# Shaping a minibinder for an AbiEi antitoxin

The starting design is a 72-residue minibinder that lays a four-stranded sheet against helices of its target, an AbiEi antitoxin and transcriptional regulator from a Modestobacter type IV toxin–antitoxin system.

Target, possibly a single domain: MHPTLRARAHQQLGVFTAAEARAAGYRPDEMRNACSSGRWVRIRRGVYETTTDLAEVVERRGGRHAIDCFATLAFLGRPQTAVSHSSAARLWGWPLRRDLDSAVRLTDPDQWRRGAGYLVNRAPLPSVHRTTRNRLPITSAARTLVDCAREWDLEDAVVAMDAALLRGQTTDGEPGQAGAAARR

Starting binder: RRVRRIERSLEELLRLLRAAGLPEADIPALFEGARVYEAASGSLIIVADSPRYALFIILRPDGRATTFPFER

Predicted complex (target, then binder):
């Protein structure tokens, strides 16, 4: 792999875009050959990972979901979008509700969108509700708790809230602020 | 097992909320039918829920409180 592309991909669990590959110096025929030879796997349209990196990352707990988050964000191409709801809860490491599906859950202040394996929720997302975890843009722990509480059975939401407070991932005032903003 | 539902009378709930300094204690109707859980941490988690509004209050063993008000 071209060194520039390798460096970029490592920041994204090995995920990279067609545009990133071209910027690193790959020609279209080289990219097609990488896919046809099985050196690259196409995760979704315009988004790739090497077969070696994919095999390594999927062995980590939650690694496949994190790849899908990176790939979906790259596919959508909107810098305001953040990982949210159950996808963010996975990244925060909380006990998850039972029967949780594998869809990538995202929030964007200006767009609602549903596609194959993802849902973008349109809701206000002020900067205090955004952070970064594992190099992914993600809703803060407090905002994630509120977003999950709107969808999960109340007992599952309560378990997640308790876990976040025990781990020091949110403070006494943060969930109230997140709840007020999430209403809009 | 991670949380256990427990029974508390409205009077007991309002007393706990007042002791924690929560202004929500001044609106008893919010807590009619509220559910109370005891978490493994020892926290009490109070869920006041309606078709339009939900309120989660977490009372920690050290006396600190966290409040989540949101529309459904």
């Amino acid at each position: 792999m071209h060194p520039t592309l390798r460096a970029r991909a490592h920041q994204q669990l090995g995920v990279f875009t067609a545009a990133e590959a071209r910027a690193a110096g790959y020609r279209p025929d080289e990219m097609r050959n990488a896919c046809s030879s099985g050196r690259w796997v196409r995760i979704r349209r315009g988004v790739y990972e090497t077969t070696t990196d994919l095999a390594e990352v999927v062995e980590r707990r939650g690694g496949r979901h994190a790849i899908d988050c990176f790939a979906t964000l790259a596919f959508l191409g909107r810098p305001q979008t953040a990982v949210s709801h159950s996808s963010a809860a996975r990244l925060w490491g909380w006990p998850l509700r039972r029967d949780l599906d594998s869809a990538v859950r995202l929030t964007d202040p200006d767009q609602w969108r549903r596609g194959a394996g993802y849902l973008v929720n349109r809701a206000p997302l002020p900067s205090v509700h955004r952070t970064t975890r594992n190099r992914l843009p993600i809703t803060s722990a407090a905002r994630t708790l509120v977003d999950c509480a709107r969808e999960w059975d109340l007992e599952d939401a309560v378990v997640a809230m308790d876990a976040a407070l025990l781990r020091g991932q949110t403070t006494d005032g943060e969930p109230g602020q997140a709840g007020a903003a999430a209403r809009r | 097992r991670r949380v256990r539902r427990i029974e508390r009378s409205l009077e007991e709930l309002l007393r706990l909320l007042r002791a924690a300094g929560l202004p929500e204690a001044d609106i008893p109707a919010l807590f009619e039918g509220a559910r109370v859980y005891e978490a493994a941490s020892g926290s009490l988690i109070i869920v006041a829920d309606s078709p339009r509004y939900a309120l989660f209050i977490i009372l920690r063993p050290d006396g600190r409180a966290t409040t989540f008000p949101f529309e459904r």

The binder's V47, F56, I58, F68 and F70 cover a largely nonpolar stretch of the target, from L145 to L165. At the edge, binder R60 and R64 form salt bridges with target D172. All structures and binding effects here are computed, so however plausible they look, none is a measurement.

## 1. E71R

Problem: Binder E71, on strand 4, lies against target R183 and hydrogen-bonds through its backbone to R150. What does reversing its charge do?

Solution: The variant ranks about level with the start, which remains the running best. R71 keeps both contacts, probably because a backbone hydrogen bond depends little on the side chain.

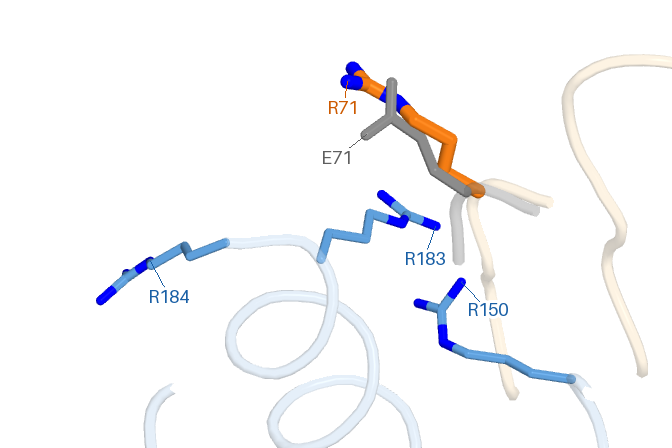
E71R beside target R150, R183 and R184, with the old side chain gray, the new one orange and target residues blue. In every panel, a dashed line is a polar contact in that particular model; the description keeps to bonds found in a majority of the models.

## 2. F70Q

Problem: Binder F70, also on strand 4, rests on target V146, A149 and R150. How does glutamine compare?

Solution: It ranks worse, and the binder has no reliable placement. A polar amide is probably a poor substitute for a ring covering nonpolar helix surface.

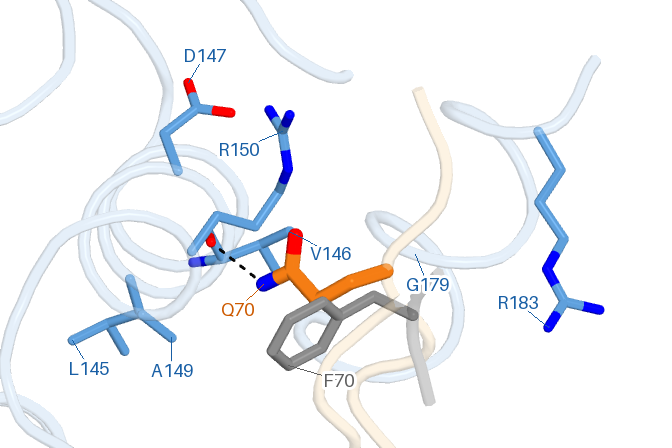
F70Q with target V146, A149 and R150.

## 3. F70K

Problem: Lysine offers a long carbon chain with a positive tip. How does it fare in place of F70 against target V146, A149 and R150?

Solution: The calculation disfavors it and leaves the pose uncertain. The flexible chain likely covers less than the ring, while bringing positive charge near target R150.

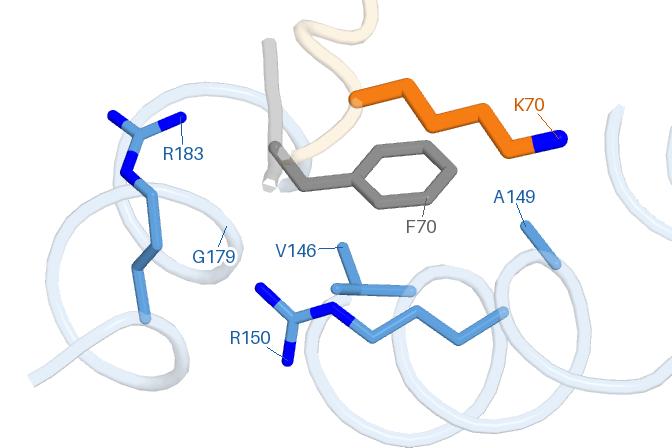
F70K near target V146, A149, R150 and R183.

## 4. F68R

Problem: Binder F68, on strand 4, sits against target L145, M161 and P175. What happens with arginine?

Solution: The variant ranks worse, with no dependable binding geometry. These nonpolar neighbors presumably cannot compensate a charge removed from water.

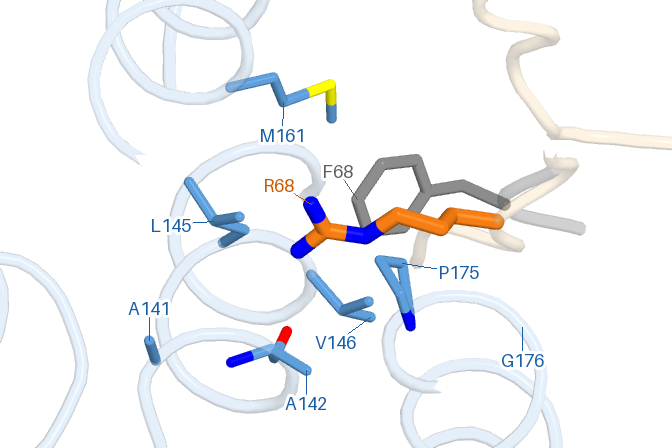
F68R, overlaid on the earlier pose, with target L145, M161 and P175.

## 5. A40R+A54R

Problem: Binder A40, in a loop, only grazes target D162, and A54, on strand 3, has no lasting target contact. What do two arginines do?

Solution: The calculation favors the pair, which becomes the running best. The pose shifts. R40 lies against target D162 and L166, making a salt bridge and a backbone hydrogen bond with D162. R54 rests on L154 and hydrogen-bonds to the target backbone at A149 and W152. Binder I45 also trades target V158 for M161 and D162, and binder S41 meets L165.

The long side chains plausibly reach partners that alanine cannot, though neither change can be credited alone.

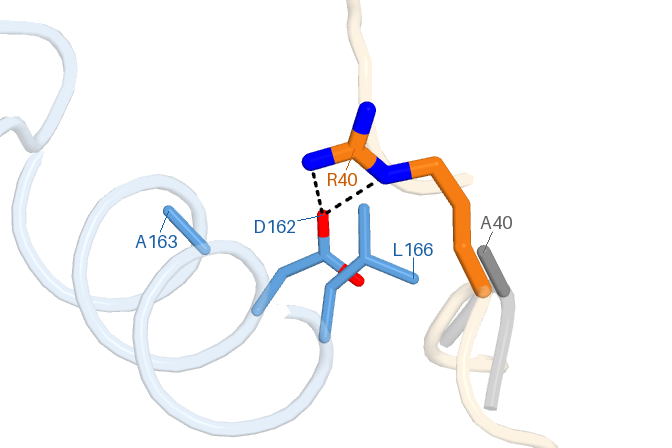
A40R with target D162, A163 and L166, the old binder overlaid on the new pose.

## 6. F70E

Problem: In the running best, binder F70 still covers target V146, A149 and R150. How does glutamate do near that arginine?

Solution: It ranks worse. The pose moves, leaving E70 just brushing target A180, and binder R40 and I45 lose their packing on target D162 and L165, respectively. Neutral, positive and negative replacements all fall short, suggesting that nonpolar coverage is what matters here.

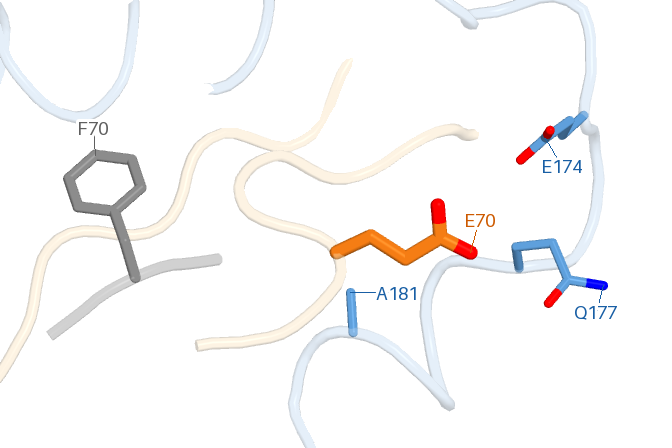
F70E with target E174, Q177 and A181, the old binder overlaid on the new pose.

## 7. Y37V+I45D

Problem: Binder Y37, on strand 1, contacts target V158, while I45, on strand 2, contacts M161, D162 and L165. What follows from valine and aspartate at these sites?

Solution: The variant ranks far worse and cannot be placed with confidence. Valine has less reach, and aspartate would put negative charge beside target D162 and nonpolar side chains. Either change could be responsible.

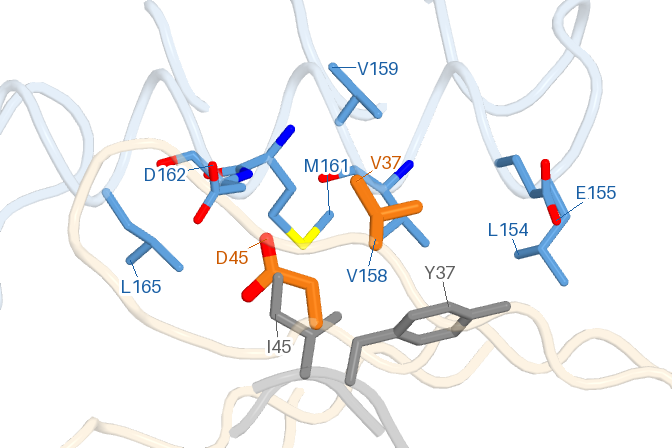
Y37V+I45D, overlaid on the earlier pose, with target V158, M161, D162 and L165.

## 8. Y37D

Problem: Binder Y37 leans on target V158. What is the effect of aspartate here, with no other change?

Solution: The calculation strongly disfavors it, and no trustworthy pose emerges. Losing the large ring probably uncovers V158, and the nearby target E155 may repel the new charge.

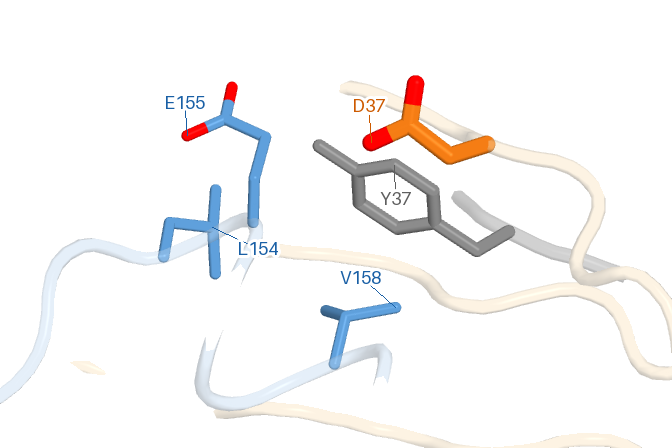
Y37D near target L154, E155 and V158.

## 9. R35L+V47L

Problem: Binder R35, on strand 1, and V47, on strand 2, both touch target L154. How do two leucines compare?

Solution: They rank far worse, with the binder's position unresolved. Leucine might crowd the space that V47 fills, or the arginine's charge might be missed near target E155. The pair does not separate these possibilities.

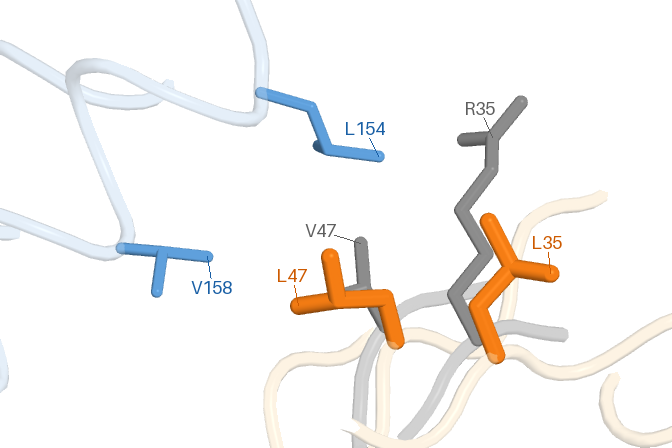
R35L+V47L with target L154 and V158.

## 10. S41T

Problem: Binder S41, in a loop, touches target L165. What does threonine's extra methyl group do?

Solution: This variant ranks better and is carried forward. T41 contacts both L165 and L166, although binder F56 loses touch with target A157. The methyl likely adds a snug nonpolar contact while keeping the side chain compact.

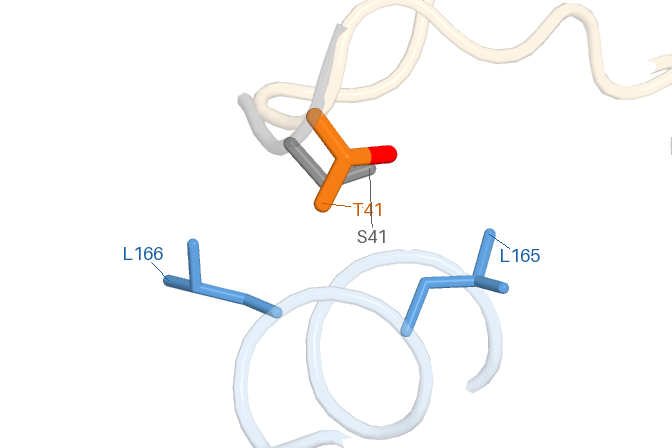
S41T beside target L165 and L166.

## 11. T41F

Problem: Binder T41 now lies against target L165 and L166. How does phenylalanine suit these leucines?

Solution: It is heavily disfavored, and the calculation finds no convincing pose. The site probably has room for a methyl but not a ring, or the loop may need the hydroxyl that serine and threonine share.

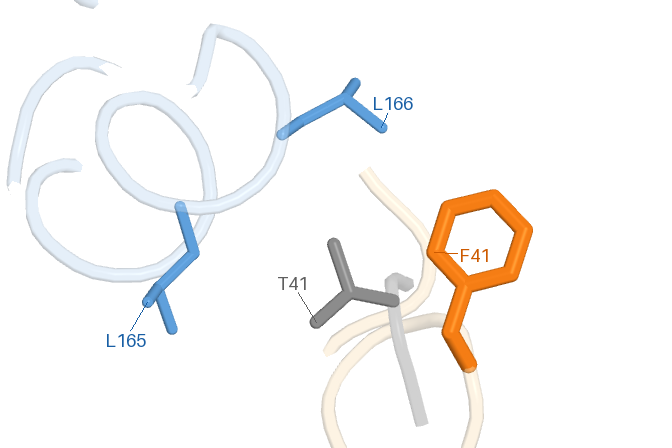
T41F, overlaid on the earlier pose, with target L165 and L166.

## 12. R35E+Y37A

Problem: On strand 1, binder R35 touches target L154 and Y37 touches V158. What comes of glutamate and alanine?

Solution: The pair ranks far worse, leaving the arrangement of the complex in doubt. Glutamate may repel target E155, and alanine gives up the ring. This fits the earlier results at both positions without isolating either change.

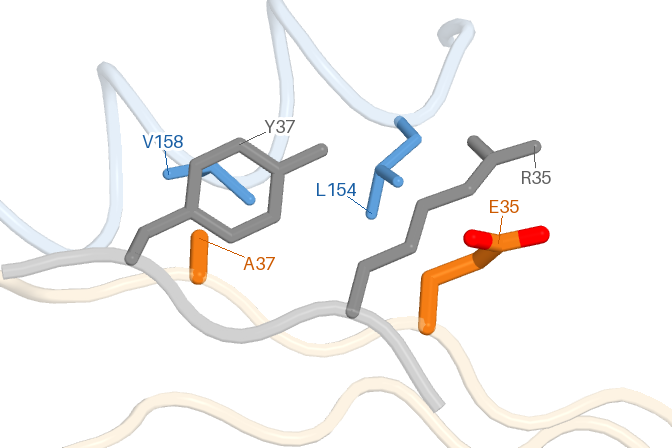
R35E+Y37A near target L154 and V158.

## 13. I58K

Problem: Binder I58, on strand 3, nestles against target M161 and L165. How does lysine fare?

Solution: The calculation strongly disfavors it, and the binder lacks a well-defined position. As with F68R, the likely cost is a charge forced into nonpolar packing.

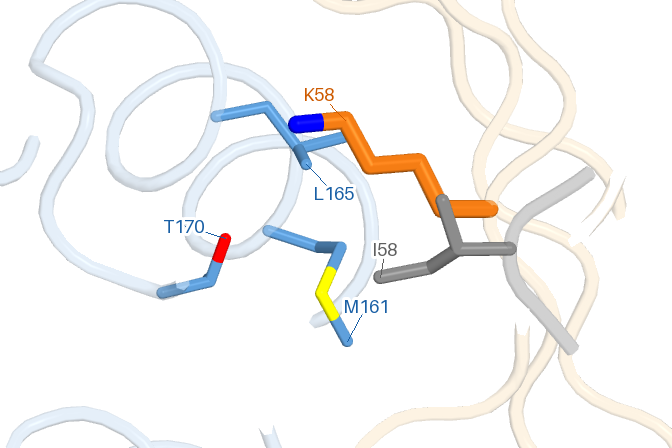
I58K, overlaid on the earlier pose, with target M161, L165 and T170.

## 14. R1I

Problem: Binder R1, in the N-terminal loop, forms a salt bridge with target D156 and touches V159. What does isoleucine do?

Solution: It ranks better and joins the running best. I1 lies against target P95 and V159. Binder V3 also reaches V159, and F56 regains A157, while F68 loses L145. Binder R35 exchanges its contact with L154 for a salt bridge to E155. Nonpolar packing may be worth more than a salt bridge at a chain end, though the other adjustments could contribute.

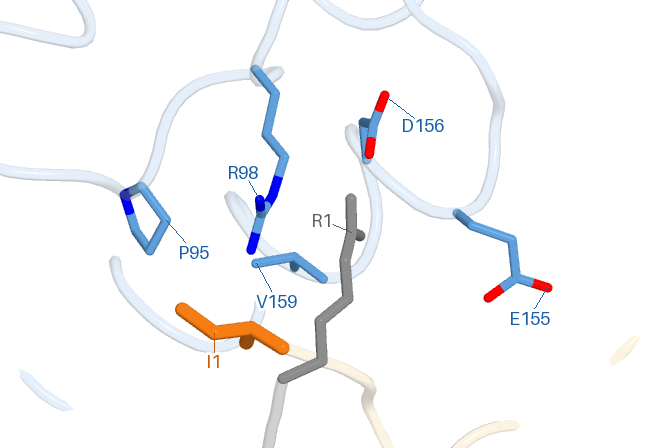
R1I with target P95, D156 and V159.

## 15. I57T

Problem: Binder I57, on strand 3, makes no persistent contact with the target. What is the effect of threonine?

Solution: The variant ranks worse. T57 makes no steady contact either. Binder R35 swaps its salt bridge with target E155 for packing on L154, and F68 regains L145. Direct contacts do not explain the result, but the change may weaken the binder's own core.

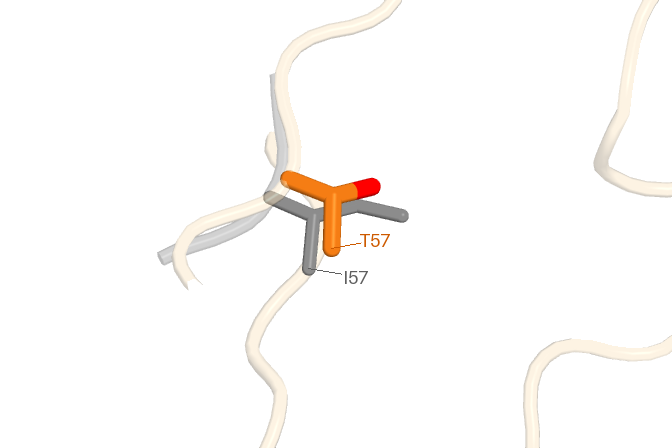
I57T, with no target residue close enough to draw.

## What the target wants

The best design carries R1I+A40R+S41T+A54R. It ranks far better than the start, and its interface is predicted with confidence.

Final binder: IRVRRIERSLEELLRLLRAAGLPEADIPALFEGARVYEARTGSLIIVADSPRYRLFIILRPDGRATTFPFER

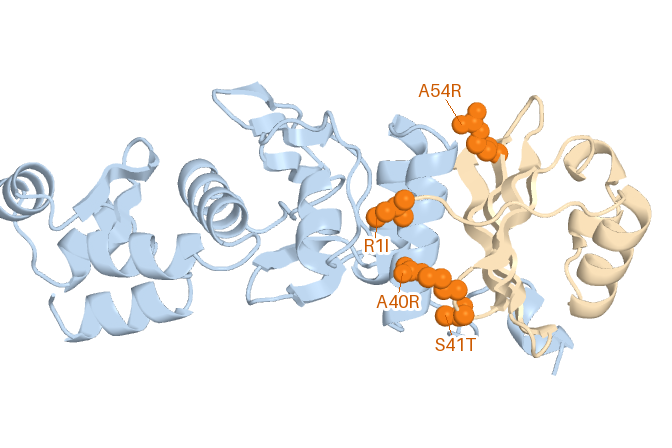
The final complex, target pale blue and binder pale orange, with side chains that differ from the start as orange spheres.

The predictions favor a nonpolar center on the binder's sheet: F70 on target A149 and R150, F68 on A142 and V146, and I58 on L165. The aromatic Y37 covers target V158 and hydrogen-bonds to E155. Binder I45, V47 and F56 complete the packing around target L154, V158 and M161, though none is changed alone.

At the margins, the calculation favors compact threonine at binder position 41, against target L165 and L166, and isoleucine at position 1, against P95 and V159. Binder R35, R40 and R60 pair with the target's acidic E155, D162 and D172, respectively, and R54 rests on L154. The support for R40 and R54 is joint. Position 71 accepts either charge.

The predictions argue against polar or charged replacements for binder F70, charges at positions 58 and 68, aspartate at 37 and a bulky ring at 41. They also favor keeping I57, even though it makes no steady contact with the target.